Interviewer: The target is the terminase small subunit from unclassified Dolichocephalovirinae.

Its sequence is: MGLTYREFVARICADGEAEVSRAYTDPYKRAGALRGFSEARETVDADDLKGLLASARQDTRDAKRRAQDGGDEERLVALYWFARLRERQLEWVANVVSASRYNQRLPVIVPPTQSAWAKAAEILGKAP

The starting minibinder is: SSLERAVRSLKSALKKSAKDFDDDEDAKFFRRRKRKLLRDFVEFLISNNNVSDSEIKALLKIVR

Predicted structure:
């Protein structure tokens, strides 16, 4: 049995969430990244995710403008980093979703043979 | 094949996305996860399609 589209997206987001605390020392960057992964995980449709990403990009532009207008005040810059890292993670997931639209349009799933599963796992270095 | 095209499309999109890094932490997070993401995507495609052993090898070559 293969993963459904939603299960795959949830895995991508869960893996990202698990690494956020190691990747970012800044609490605003961490919060933004976690928000982005959470929103991506909750988004059901690829077109909805593209819309969410467009909104996040606008939020980032607005936050950058506010920080610049406020002379790069520390709090305004922190809000910019929140928006930027949220946008970044949404973009990451949106790239995967866009590339996977082939599978979304072919609902008939034929599981690979047992040897194909074992071979793929071995080549990728994954434990069974 | 269309699966190979999908994997190459993601690889290209991730490479293009890498040009927009604002700081070292974001770049480091991306580099750490890029290879895993591509490999996970190939696994997803294999598990959702009837894929021959030769096509599995072709897909894995793209994400090496």

Designer: All structures and binding effects here are predicted from modelled interfaces, not measured.

Interviewer: Does binding survive the binder mutation D40A intact?

Designer: No, it is predicted to weaken. In the binder's second helix, D40 rests against target F8, close to the like charge of target D15. Alanine removes that repulsion but keeps no steady contact, so the lost packing may matter more than the charge. The parent sequence keeps D40.

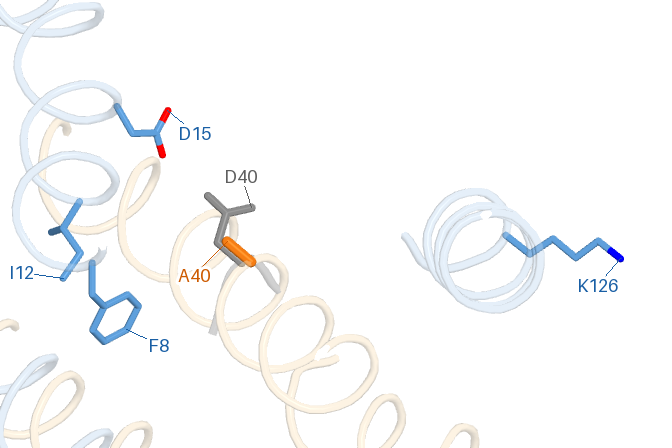
D40A near target F8, I12 and D15, with the old side chain gray, the new one orange and target residues blue. Dashes in these pictures mark polar contacts in a single prediction; the text counts only contacts that most of the models share.

Interviewer: Does F30V/L60V favour binding or disfavour it?

Designer: It favours it, in the prediction. Binder position 30, in the second helix, still meets target W92. Position 60, in the third, keeps target A120 and L124 and adds I123. Binder L14 and S17 also gain contacts with target W92. The smaller side chains may let the helices settle differently, though neither mutation can be credited alone. This becomes the parent sequence.

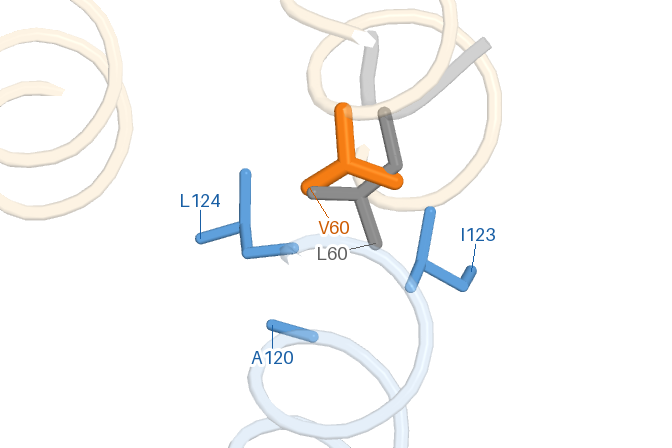
L60V beside target A120, I123 and L124.

Interviewer: Is R33F likely to be harmful to binding?

Designer: No, it is predicted to be beneficial. This second-helix arginine forms a hydrogen bond to the backbone of target I12 and a salt bridge with E19, and touches W92. Phenylalanine gives up the polar bonds and nestles among target I12, D15, G16, E19, F37 and W92. A ring probably suits this partly hydrophobic patch, where glycine leaves room. R33F is carried forward.

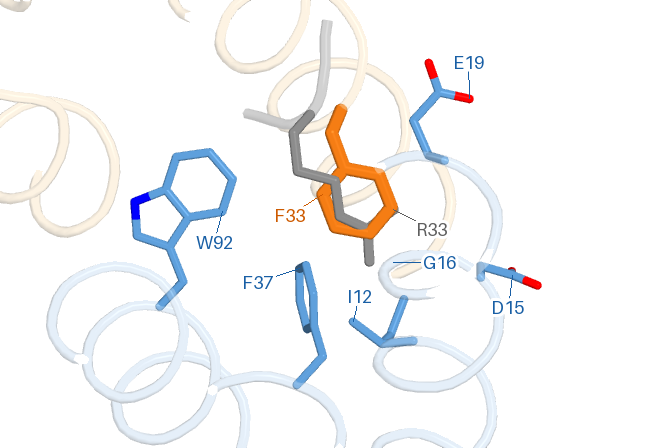
R33F among target I12, D15, G16, E19, F37 and W92.

Interviewer: Does the D26R/V30A mutant still hold onto the target as well as before?

Designer: No, it is predicted to hold on far less well. In the parent sequence, binder D26 hydrogen-bonds to target Y24 and pairs with target R88, while binder V30 touches target W92. The mutant cannot be placed reliably, so its contacts are unknown. Reversing a charge beside an arginine and trimming a hydrophobic contact could both contribute. Neither mutation is kept.

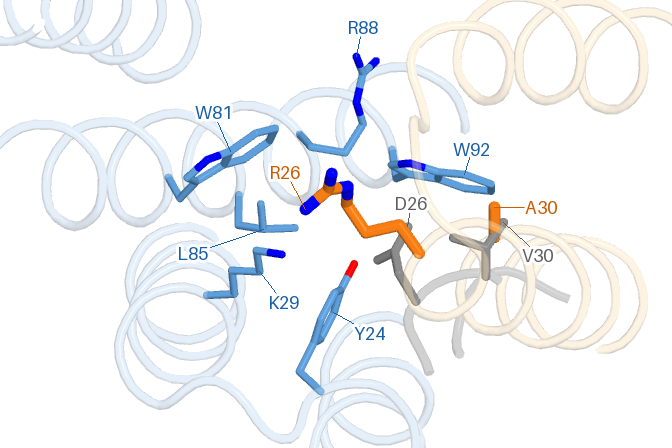
D26R/V30A with target Y24, R88 and W92.

Interviewer: What would you expect A6R to do to the strength of binding, if anything?

Designer: I would expect it to weaken binding. Binder A6, in the first helix, only grazes target N103. Arginine hydrogen-bonds to that residue and to the backbone of target A99, and lies against Y102. Elsewhere, binder F29 loses target W92 and binder F33 loses target E19, so the local gains may come at the expense of the wider fit. A6 stays.

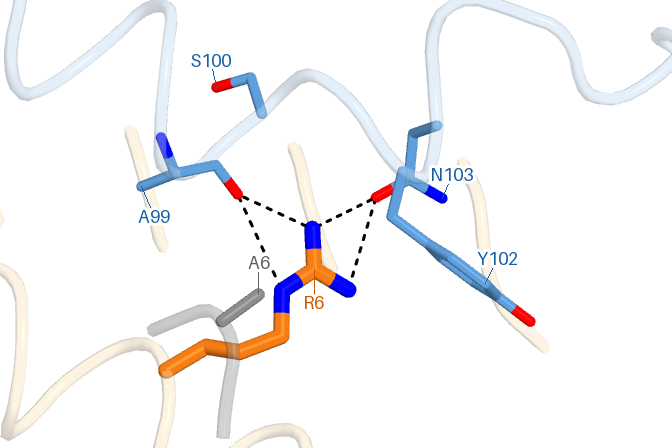
A6R beside target A99, Y102 and N103.

Interviewer: Sort L14F into one of three bins: stronger binder, weaker binder, or no change.

Designer: No real change, as predicted. Leucine and phenylalanine at this first-helix position both lean on target W92, and small gains and losses appear elsewhere. Leucine seems to supply enough hydrophobic surface already, and the parent sequence retains it.

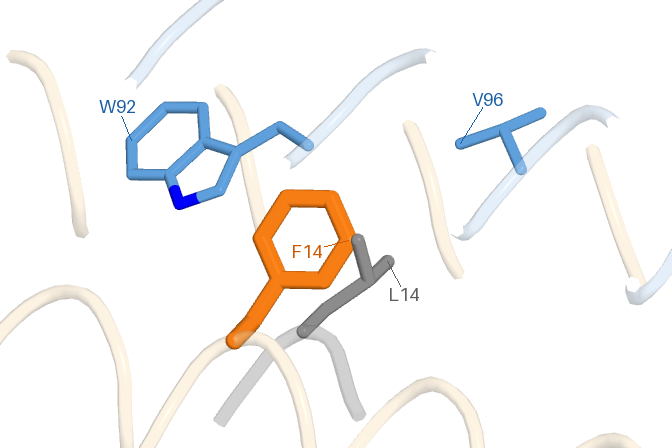
L14F near target W92 and V96.

Interviewer: Does binding survive F21I/F33M intact?

Designer: No, modelled binding weakens. Binder F21, in the loop between the first two helices, touches target W81, R84, L85 and R88, whereas isoleucine finds no lasting contact here. Methionine at binder position 33 keeps most of the ring's neighbours but loses target I12. A flexible chain may fill that site less well, but the two effects cannot be separated. Both mutations are dropped.

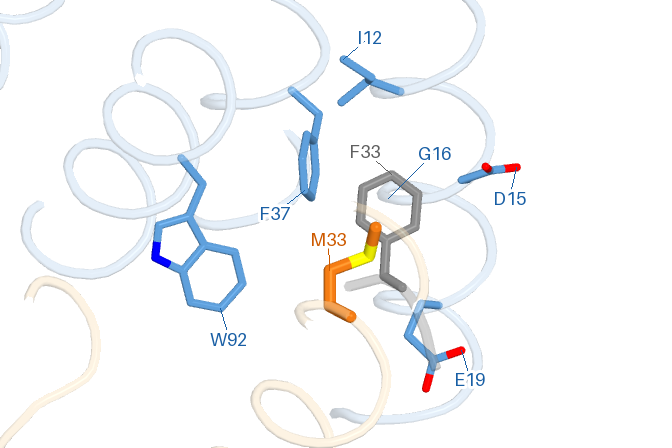
F33M among target I12, D15, G16, E19, F37 and W92.

Interviewer: Does N50Y favour binding or disfavour it?

Designer: The prediction disfavours it. Binder N50, in the loop before the third helix, just brushes target V108. Tyrosine reaches target L106 and P107, with a backbone hydrogen bond to R105. Meanwhile, binder S17, F44 and D53 lose packing against target E91, S100 and K119, respectively. Accommodating the ring may disturb those regions. N50 remains.

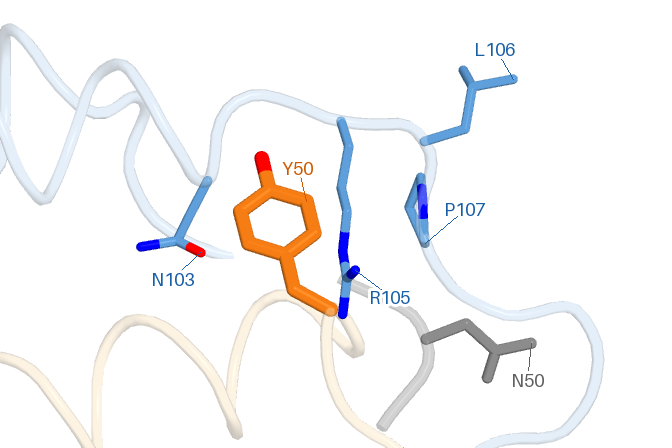
N50Y near target R105, L106 and P107, with the old binder laid onto the new pose.

Interviewer: Is E25Y likely to harm binding?

Designer: Yes, the predicted harm is large. Early in the second helix, binder E25 touches target Y24 and hydrogen-bonds to both the backbone and side chain of target T25. Tyrosine lies against target A23 and Y24 without those bonds. The carboxylate probably anchors this end of the helix in a way the ring cannot, and it stays.

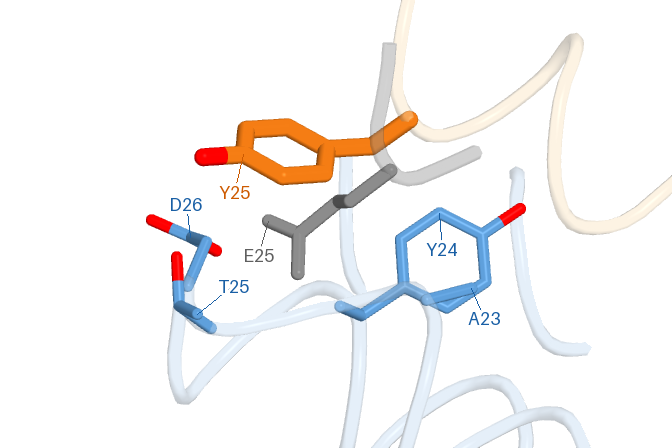
E25Y beside target A23, Y24, T25 and D26.

Interviewer: Does the D40A/V51A mutant hold on as well as the parent sequence?

Designer: No, it is predicted to hold on less well. Binder D40 rests against target F8 and I12, while alanine only skims F8. Binder loop position 51 has no persistent contact either way. Since D40A also did worse alone, lost packing there is a plausible cause, although V51A may contribute. Neither is adopted.

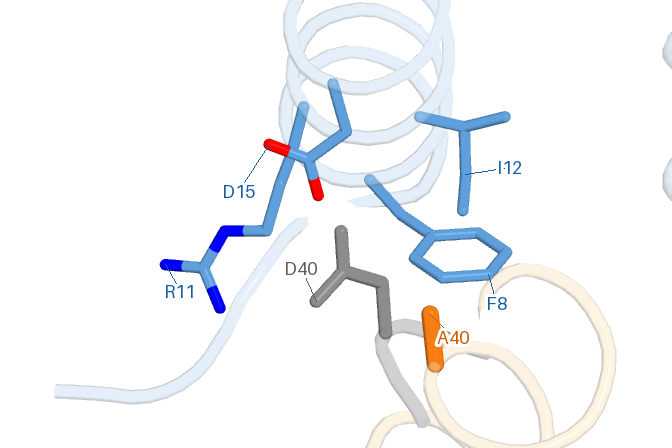
D40A with target F8, R11, I12 and D15.

Interviewer: What would you expect L45T to do to binding?

Designer: Probably weaken it, going by the prediction. Binder L45, late in the second helix, sits against target N103. Threonine keeps that contact and adds a hydrogen bond, but some packing disappears elsewhere, including binder F29 against target W92. The new bond may not repay the cost of stripping water from a hydroxyl and losing leucine's bulk. L45 stays.

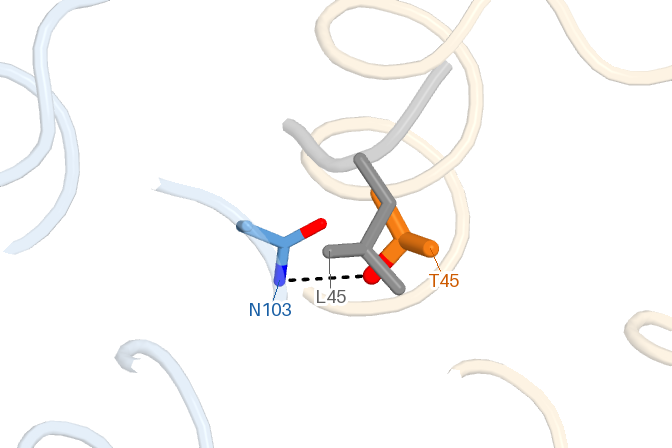
L45T beside target N103.

Interviewer: Where does L14F/D53Q belong: stronger binder, weaker binder, or no change?

Designer: A much weaker binder, as modelled. Binder position 14 still meets target W92. In the third helix, binder D53 forms a salt bridge with target K119, which the neutral glutamine hardly reaches. L14F alone changed little, which points to D53Q or to the combination, without establishing that the lost bridge explains so large a drop. The parent sequence is unchanged.

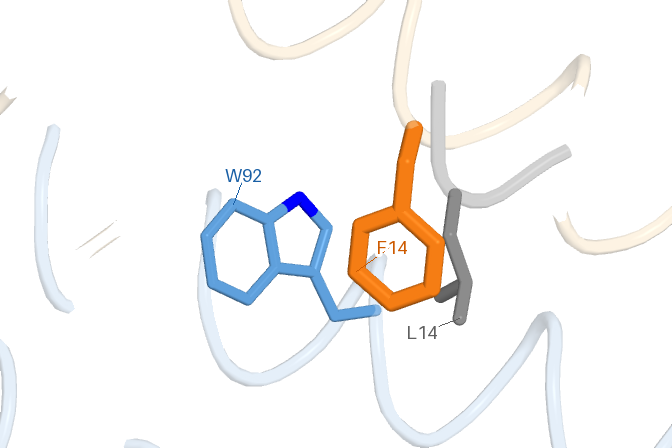
L14F against target W92.

Interviewer: Does binding survive F21D intact?

Designer: Yes, essentially intact in the prediction. The binder's loop loses the ring's contacts with target R84, L85 and R88, but aspartate still touches W81 and forms a salt bridge with target K29. In these positively charged surroundings, charge pairing may compensate for packing. With no clear gain, F21 is retained.

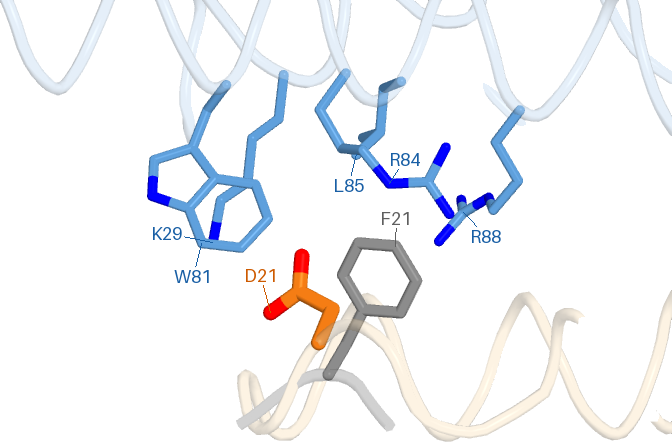
F21D among target K29, W81, R84, L85 and R88.

Interviewer: Does F29M favour binding or disfavour it?

Designer: It strongly disfavours predicted binding. Binder F29, in the second helix, sits among target E19, V20, A23, Y24, F37 and W92. Methionine keeps all but F37, so the contacts alone hardly explain the size of the loss. A flat, rigid ring may fill this space better than a flexible chain. F29 stays.

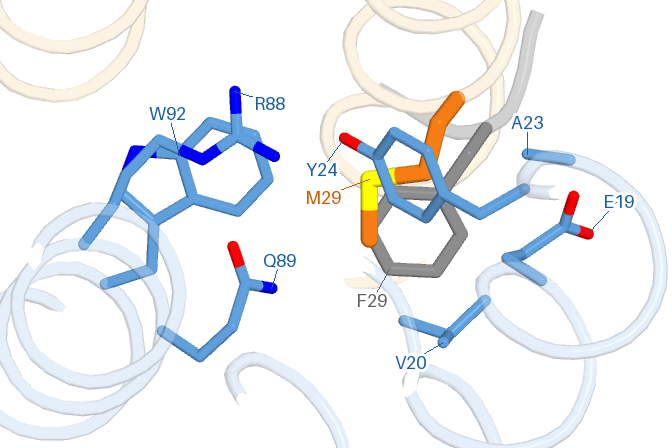
F29M among target E19, V20, A23, Y24 and W92.

Interviewer: Is L37T likely to be harmful to binding?

Designer: No, it is predicted to help. Midway along the second helix, binder L37 touches target I12 and V96. Threonine exchanges that packing for a hydrogen bond to target W92, while binder S17 shifts its hydrogen bond from target W92 to E91. A small hydroxyl-bearing side chain may be a good partner for the tryptophan's ring NH. L37T joins the parent sequence.

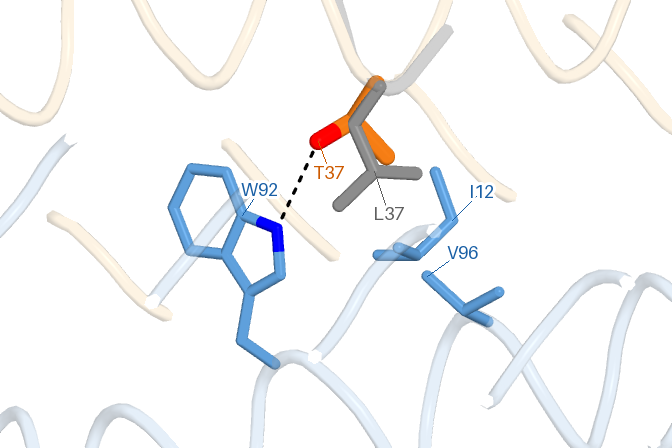
L37T near target I12, W92 and V96.

Interviewer: Does the R39K mutant still hold onto the target as well as before?

Designer: Yes, about as well, by the prediction. Binder R39, in the second helix, has no stable partner on the target, whereas lysine lies against target W117. The charge is conserved, and the added contact seems to be worth little. R39K is not carried forward.

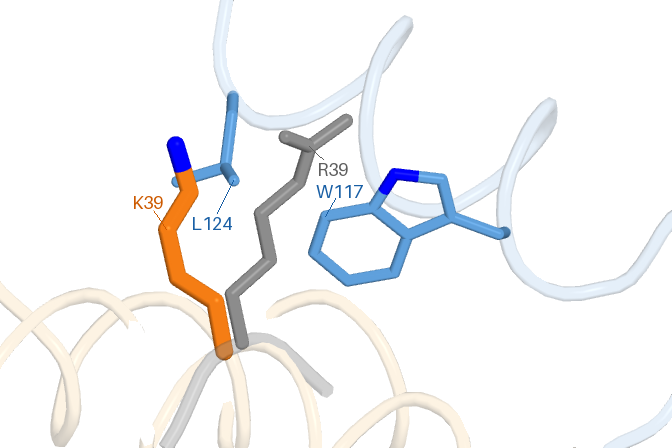
R39K near target W117 and L124.

Interviewer: What, if anything, would you expect F29Y/D53N to do to binding?

Designer: I would expect almost nothing. Tyrosine preserves the ring at binder position 29, losing target F37 but adding A23 and a hydrogen bond to Q89. Asparagine at binder position 53 gives up the salt bridge with target K119 and only brushes A116. Both mutations may be tolerated, or their effects may cancel. Neither is kept.

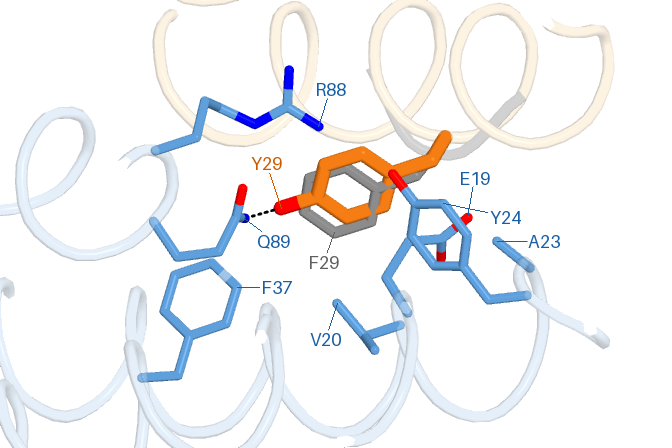
F29Y among target E19, V20, A23, Y24, F37 and Q89.

Interviewer: Sort F21I/D23P: stronger binder, weaker binder, or no change.

Designer: A far weaker binder, as predicted. Here isoleucine at binder position 21 keeps the contacts with target W81, R84, L85 and R88. In the same loop, proline removes the salt bridge between binder D23 and target K29. The lost charge and a more constrained backbone may both matter, but D23P is not isolated, so blame remains uncertain. The parent sequence stands.

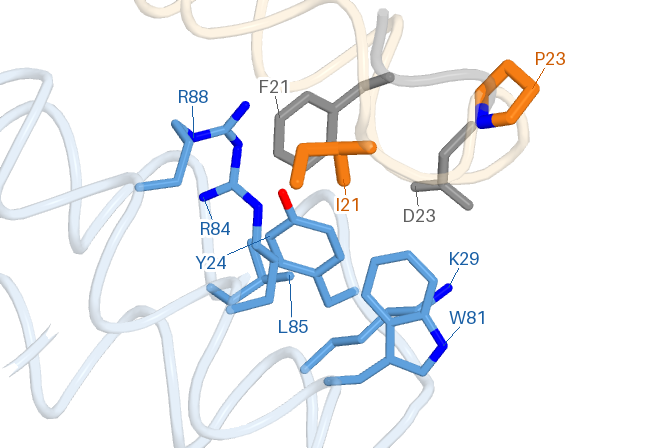
F21I/D23P near target K29, W81, R84, L85 and R88.

Interviewer: Which design comes out best overall?

Designer: The one carrying F30V/R33F/L37T/L60V. It is predicted to bind far better than the starting design, and its interface is modelled with confidence.

Its sequence is: SSLERAVRSLKSALKKSAKDFDDDEDAKFVRRFKRKTLRDFVEFLISNNNVSDSEIKALVKIVR

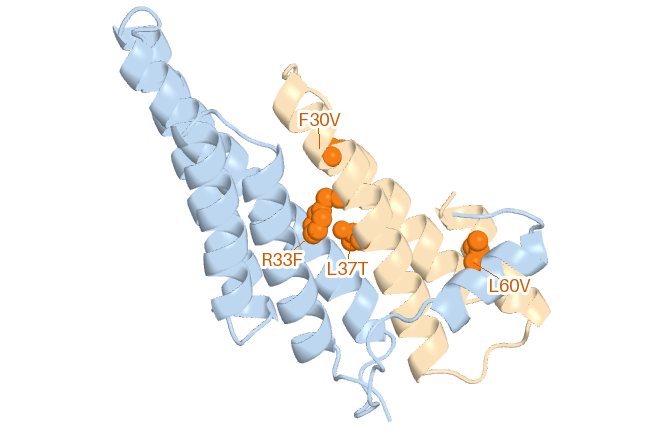
The whole final complex, with the target pale blue, the binder pale orange and the side chains of F30V/R33F/L37T/L60V as orange spheres.

Interviewer: What does this target want from a binder?

Designer: The predictions favour an interface centred on the binder's second helix. Aromatic rings suit binder positions 29 and 33, facing the patch around target E19 and F37. Threonine at binder position 37 supplies a hydrogen bond to target W92, which binder L14 and V30 also touch. Valines at 30 and 60 are favoured as a pair.

Around that centre, the predictions favour keeping the binder's acidic residues: E25 for hydrogen bonds to target T25, and D40 against target F8 despite a nearby like charge. Binder D23 and D26, paired with target K29 and R88, also look worth keeping, though that evidence comes from double mutants. Binder position 14 accepts leucine or phenylalanine, and position 21 phenylalanine or aspartate.

In the binder, they argue against methionine at 29, tyrosine at 25, alanine at 40 and threonine at 45, and against the combinations D26R/V30A, F21I/F33M, F21I/D23P and L14F/D53Q. They also disfavour arginine at 6 and tyrosine at 50, where new local contacts come with losses elsewhere in the interface.